# A nanobody against the molybdopterin synthase sulfur carrier subunit

Target sequence: MSINVLFFARYSEAVGWDSLEVEGDFATVEDLRKTLAADPGFEVLNETSLMCARNQELCNLDEPLQAGDEVAFFPPVTGG

Starting nanobody, numbered sequentially rather than by an antibody scheme: DVQLVESGGGLVQPGGSLRLSCAASESSFSLYNMAWYRQGPGEQRELVAVIKSDGDPDYADSVKGRFTISRDNAKNMVYLLMSNLRPEDTAVYYCNRFLGGPWGQGTQVTVSS

Computed backbone of the complex, before any changes:
């Protein structure tokens, strides 16, 4: 399946991508996160404070994925 | 045995162009999404560009508009055309499967005036 992945705030700066299309067999957002976090340059996705959204709705890491979904990863926002 | 061999690196002036090549020895190459990574002096390796098995490319923000990744599945080749090179592009460039696989020797690119 193909997932469109978005990175926001310092995660975008850390990985060097604002978006990336990822192919794989991902049952959940966590499967996607683990696969990316294991690749060089994506280690920031291992942070326990990581937040995610599926199709512009906040979700937990156990959120089921479908082909064509959009998943965003971002840190908690505490203001300016 | 190394399955991926990078070549085409060299010394180039800022604003110049180079084309890197990656030769894979496995016929299953066409099944994989492929990528170029780079490692600058004292830096960690980073993902530069990805090309899907169907030929659909994507790029890191720092190289978007300047680099072009392509592949020839009949020849088991991946290419990286680098244009408008800058000193910060100086690195050893590696070809690999996107999201896994062993590393080759890489090819050195040096951008210096």

Every structure and every effect on binding described here is computed, with no experimental measurement behind it.

## CDR2 and CDR3 across the target's strand and helix

The first variant carries V50W in the binder's CDR2, and the modelled interface deteriorates sharply. In the starting design, our reference for now, V50 only grazes target W17 and L20. With tryptophan there, the model cannot place the nanobody reliably, perhaps because the gap is too small for an indole ring.

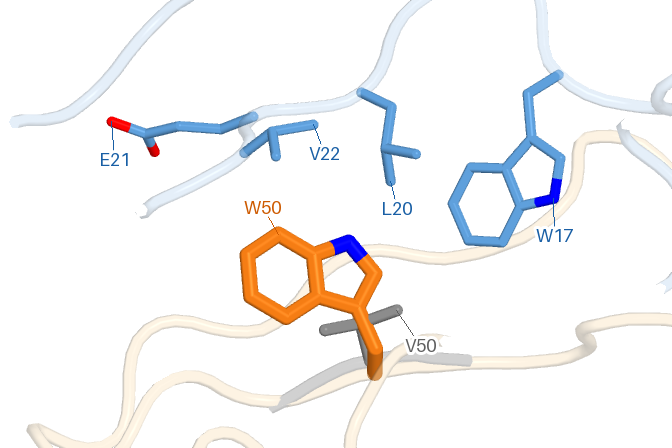
V50W laid onto the reference pose near target W17, L20, E21 and V22, with the old side chain gray, the new one orange and the target blue. Each close-up shows one of several predicted models, with close polar atoms joined by dashes; the description keeps to bonds found in a majority of the models.

Pairing D58E in CDR2 with L99D in CDR3 is computed to be strongly unfavorable. Binder D58 rests against target W17, and binder L99 against T35 of the target's helix and the nearby D39. The variant has no dependable pose. A carboxylate beside D39 could be repelled, though the two replacements cannot be separated.

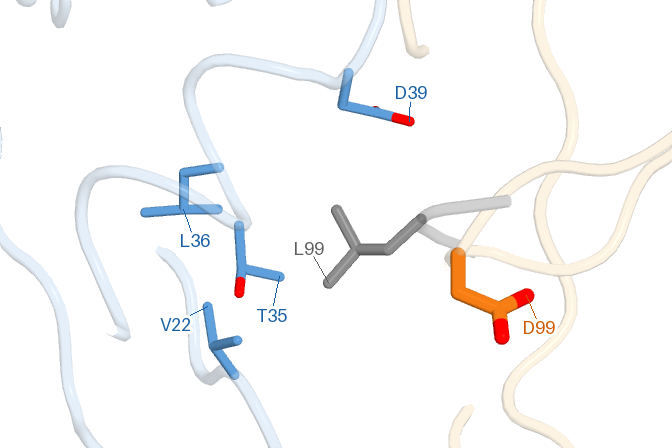
L99D overlaid on the reference pose, with target V22, T35, L36 and D39.

With K52R and L99N, the nanobody is far less likely to bind, by the model. Binder K52 forms salt bridges with E21 and E23 on the target's strand. Arginine keeps that charge, whereas asparagine gives up leucine's nonpolar surface. That makes position 99 the likelier culprit, but the docking is too uncertain to show it.

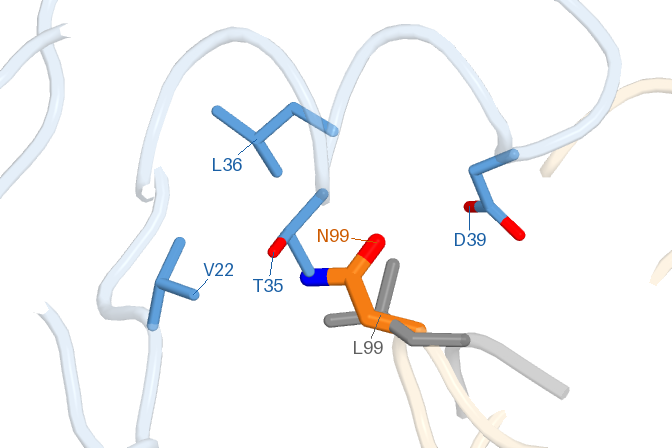
L99N beside target V22, T35, L36 and D39.

K52R combined with D58L is far inferior by the score. Again no trustworthy complex emerges. Leucine might seem a reasonable neighbor for target W17, so the old contacts offer no clear explanation.

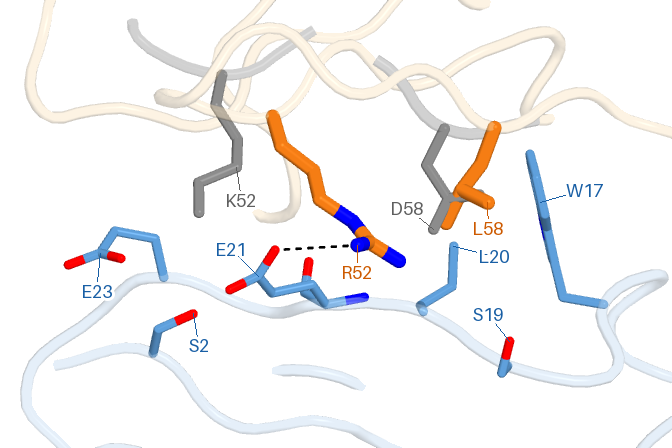
D58L and K52R with target W17, S19, L20, E21 and E23.

The next variant, D58N with Y59N, leaves the modelled interface about as good as before. Binder N58 lies against target W17 as the aspartate did, and position 59 still only brushes that ring. Neither the charge at 58 nor the aromatic ring at 59 appears essential.

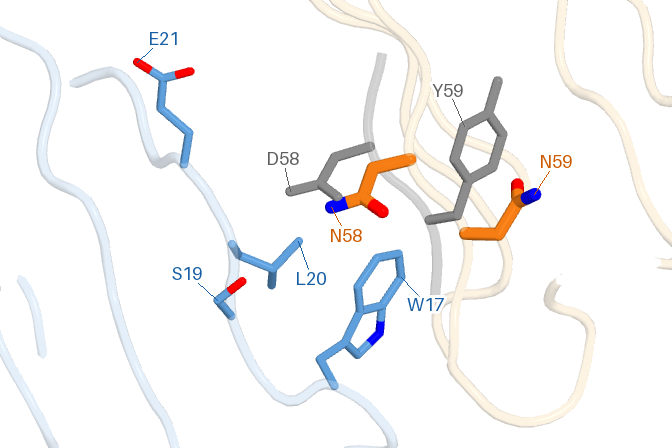
D58N and Y59N near target W17, S19, L20 and E21.

Y59E alone is computed to be neutral. Glutamate, like tyrosine, makes only glancing contact with target W17, which suggests that this side chain lies at the margin of the interface.

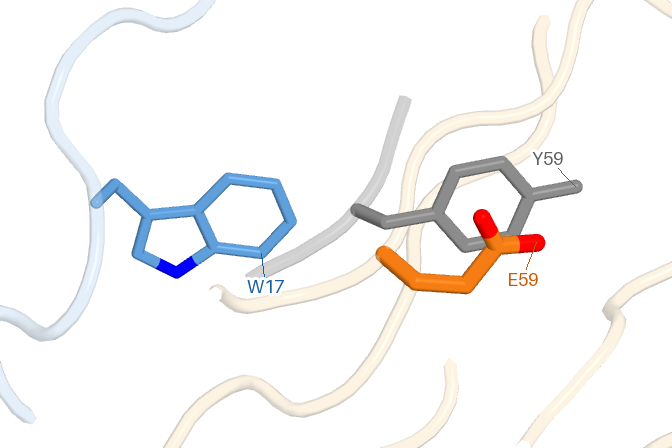
Y59E next to target W17.

Introducing D58S and L99K together is expected to reduce affinity greatly. The model loses its hold on the pose that set binder 58 against target W17 and binder 99 against T35 and D39. Lysine could in principle pair with D39, but no such rescue appears.

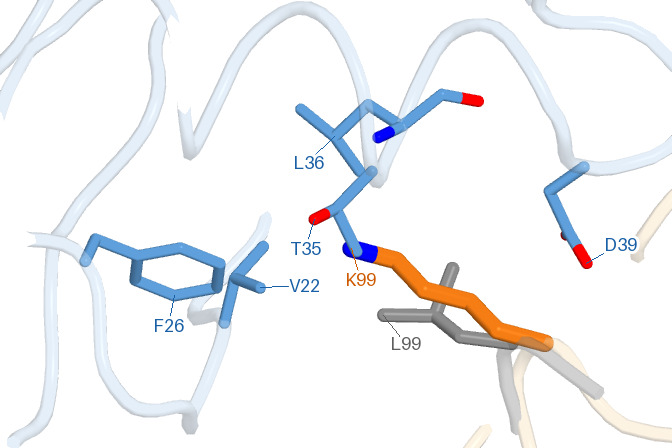
L99K superimposed on the reference pose, with target V22, F26, T35, L36 and D39.

For K52N with Y59L, predicted affinity is essentially unchanged. Binder N52 hardly reaches target E21 and E23, so the salt bridges are gone, and L59 remains peripheral. Meanwhile binder N33 settles against target E23, binder D58 meets L20, and binder D56 no longer sits near the like charge of E21. Either these shifts compensate, or the salt bridges were worth little.

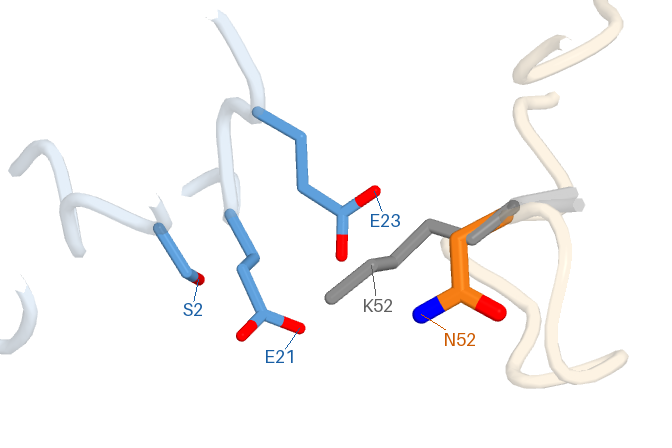
K52N with target S2, E21 and E23.

The CDR3 replacements L99P and G100F make the modelled interface much poorer. Originally L99 covers target T35 and D39, while G100 just skims D39. No reliable pose remains. Proline restricts the backbone and phenylalanine adds bulk where there was no side chain, so either could distort this short loop.

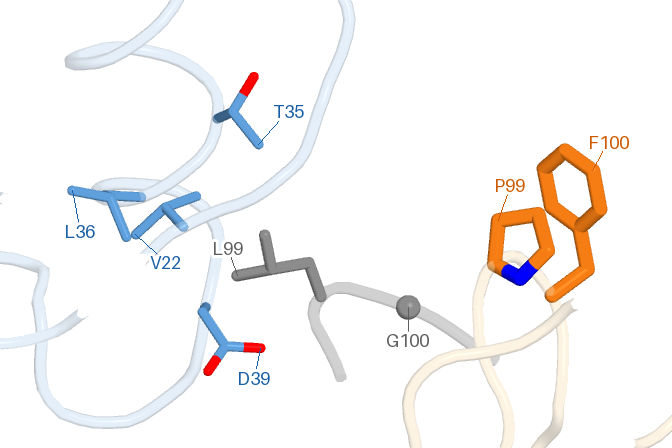
L99P and G100F laid onto the reference pose near target V22, T35, L36 and D39.

When K52R comes with D58Q, the nanobody is far more likely to bind, by the model. Binder R52 keeps a salt bridge to target E21. Q58 retains the W17 contact and also reaches E21, hydrogen bonding to its backbone. The earlier variant with K52R and D58L differs only at 58, so glutamine is much preferred to leucine here, plausibly because its long, neutral amide can engage the strand's backbone. Arginine's own contribution is not isolated. Both replacements enter the new reference.

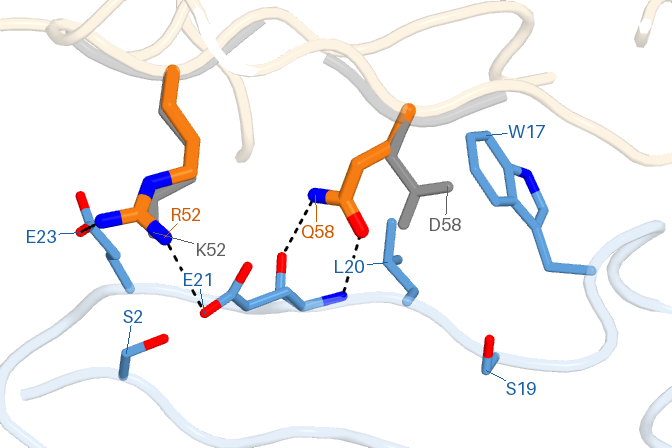
D58Q and K52R with target W17, S19, L20, E21 and E23.

Against that reference, Q58Y with L99V is computed to be highly unfavorable. Tyrosine removes the amide that bonded to the backbone of target E21, and valine shortens the side chain facing T35 and D39. The resulting placement is too uncertain to apportion the loss.

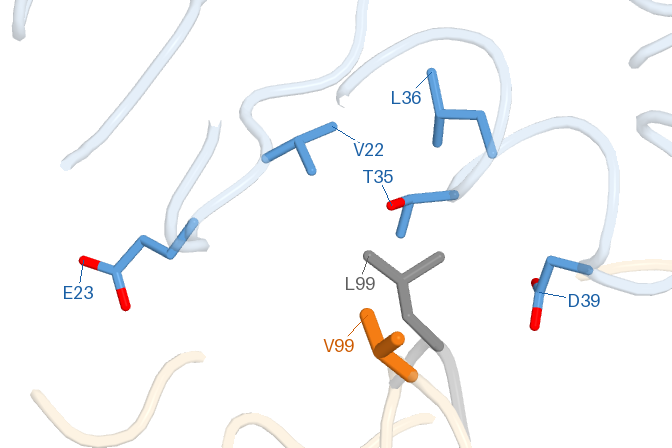
L99V overlaid on the reference pose, with target V22, E23, T35, L36 and D39.

## The loops facing E21 and E23, and the helix contact

N33D in CDR1, together with D56S in CDR2, improves the modelled interface. Binder D33 gives up asparagine's hydrogen bond to target E23 and now scarcely meets it, while S56 has no persistent target contact. Removing the acidic D56 from beside target E21 may relieve repulsion, although neither replacement is tested alone. This variant becomes the reference.

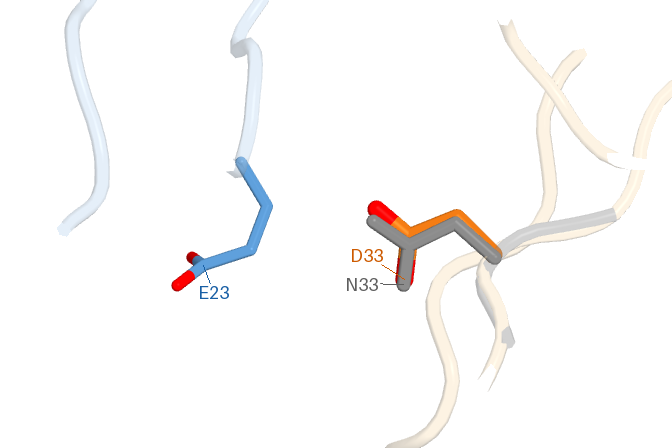
N33D beside target E23.

Y59L plus L99R is expected to reduce affinity substantially. Binder R99 still lies against target T35 and D39 and adds a hydrogen bond to the E23 backbone, and binder D61 gains one to the backbone of target D18. The contacts therefore do not explain the loss. Since Y59L was tolerated earlier, suspicion falls on the arginine.

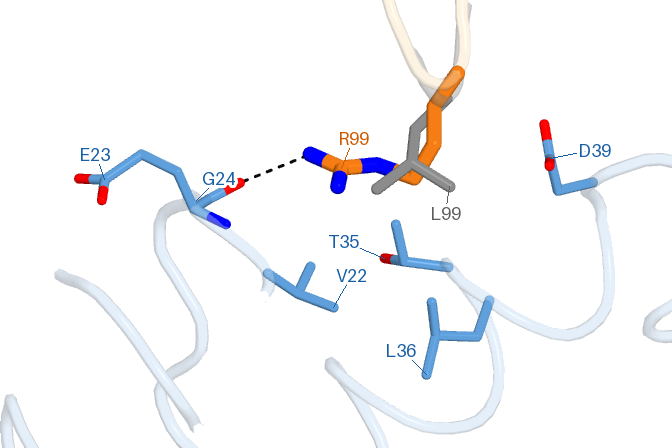
L99R among target V22, E23, G24, T35, L36 and D39.

The score finds little to choose between the reference and a variant with R52S and Y59S. In the reference, binder R52 lies along target E21 and pairs with both E21 and E23. Serine makes no lasting contact there, and S59 stays at the fringe of target W17. Once more, the salt bridges look dispensable.

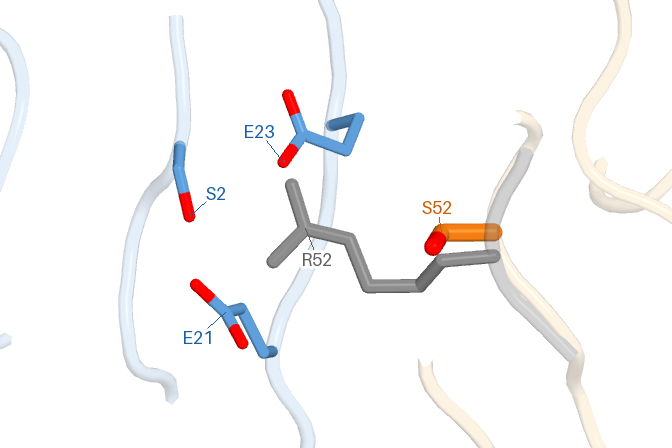
R52S with target S2, E21 and E23.

A variant bearing Y59H and L99V is inferior by the score. Binder H59 is as marginal to target W17 as tyrosine was. V99 keeps the contacts with target T35 and D39, and binder F98 gains one with V22. Given the tolerance at 59, the likely cause is that the shorter, β-branched valine fills the site less well than leucine.

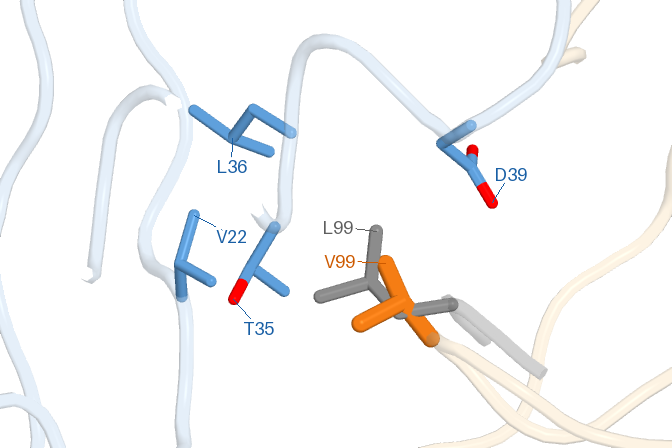
L99V near target V22, T35, L36 and D39.

With the single replacement D33M, the modelled interface deteriorates. Where aspartate hardly met target E23, methionine lies against both V22 and E23. Binder R52 also closes on E23, and binder F98 on V22. The added contact brings no predicted benefit, and the contacts do not reveal why.

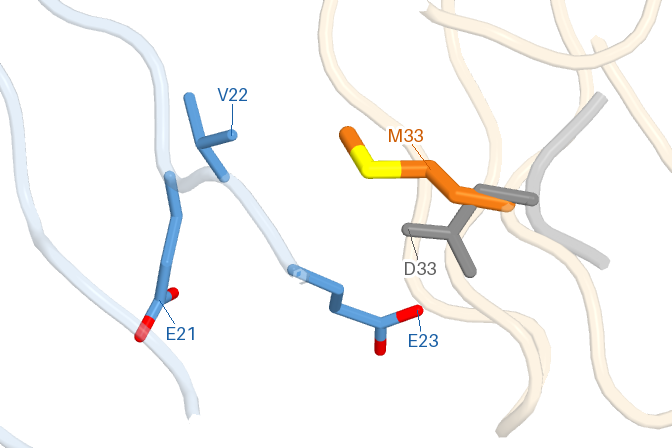
D33M with target E21, V22 and E23.

R52L, also on its own, is expected to enhance affinity. Leucine trades the salt bridges for close contact with target E21 and E23, presumably along their aliphatic portions. Exposed ion pairs often barely repay the cost of shedding water, which could explain why a nonpolar side chain does better while small polar ones roughly break even. The gain comes even though binder D33 now sits near the like charge of E23. L52 is carried into the reference.

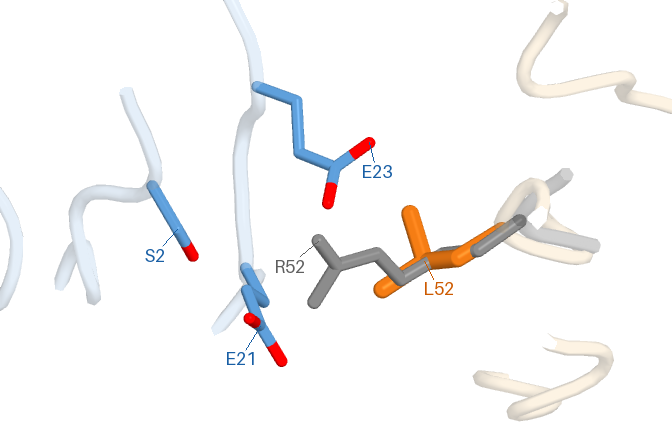
R52L with target S2, E21 and E23.

Combining Q58K with L99Y makes the nanobody much less likely to bind, by the model. Lysine replaces the amide bonded to the backbone of target E21, and tyrosine puts a large ring where leucine met T35 and D39. No credible pose is found, and either change could be responsible.

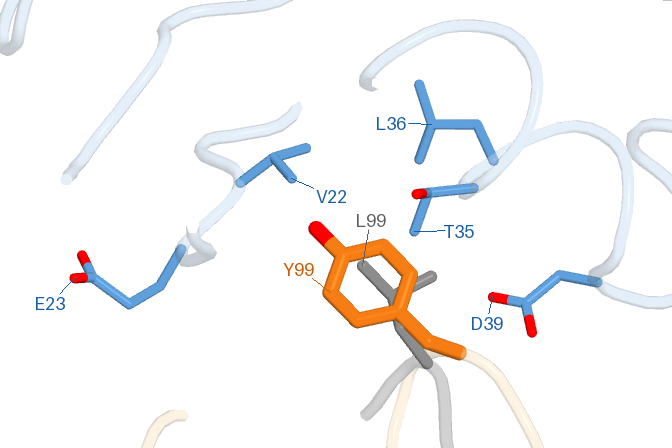
L99Y beside target V22, E23, T35, L36 and D39.

## The complete interface

The best design is the R52L variant, which differs from the start by N33D, K52L, D56S and D58Q. It is far superior to the start by the score, and its interface is predicted with confidence.

Final sequence: DVQLVESGGGLVQPGGSLRLSCAASESSFSLYDMAWYRQGPGEQRELVAVILSDGSPQYADSVKGRFTISRDNAKNMVYLLMSNLRPEDTAVYYCNRFLGGPWGQGTQVTVSS

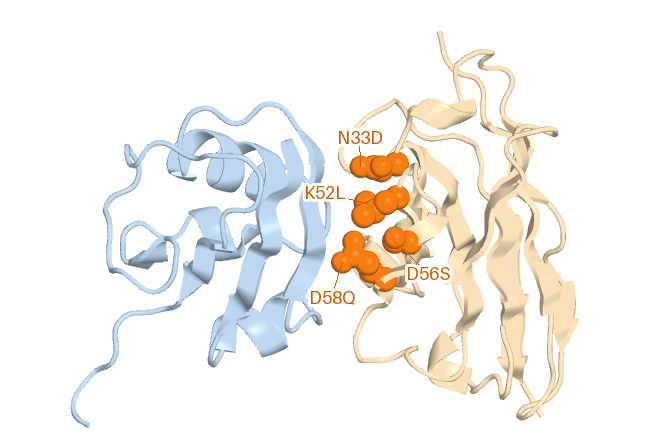
The whole final complex, with the target pale blue, the binder pale orange and the side chains that differ from the start as orange spheres.

## What the predictions favor against this target

Much of the modelled interface rests on binder residues that were never varied, so their roles are inferred from contacts alone. Framework L47 lies against target W17, L20 and F42 and makes a backbone hydrogen bond with W17. A60 and D61 also flank W17, with D61 bonded backbone to backbone with target G16. Binder Y37 hydrogen bonds to target D39 and joins R45 and W103 around target P40, while CDR3 F98 covers target L20.

Along the target's acidic strand, the predictions favor shape and backbone hydrogen bonding over charge pairing. That means glutamine at binder 58, spanning W17 and the E21 backbone, and leucine at 52, lying across E21 and E23. Aspartate at 33 and serine at 56 are favored as a pair, while 59 tolerates varied side chains.

Facing target T35 and D39, the predictions favor keeping leucine at binder 99. Every variant that changes it fares worse, whether the new residue is charged, polar, smaller or aromatic, though each also carries another replacement. They also argue against tryptophan at 50, methionine at 33 and leucine at 58, and against assuming that extra contacts mean a better interface.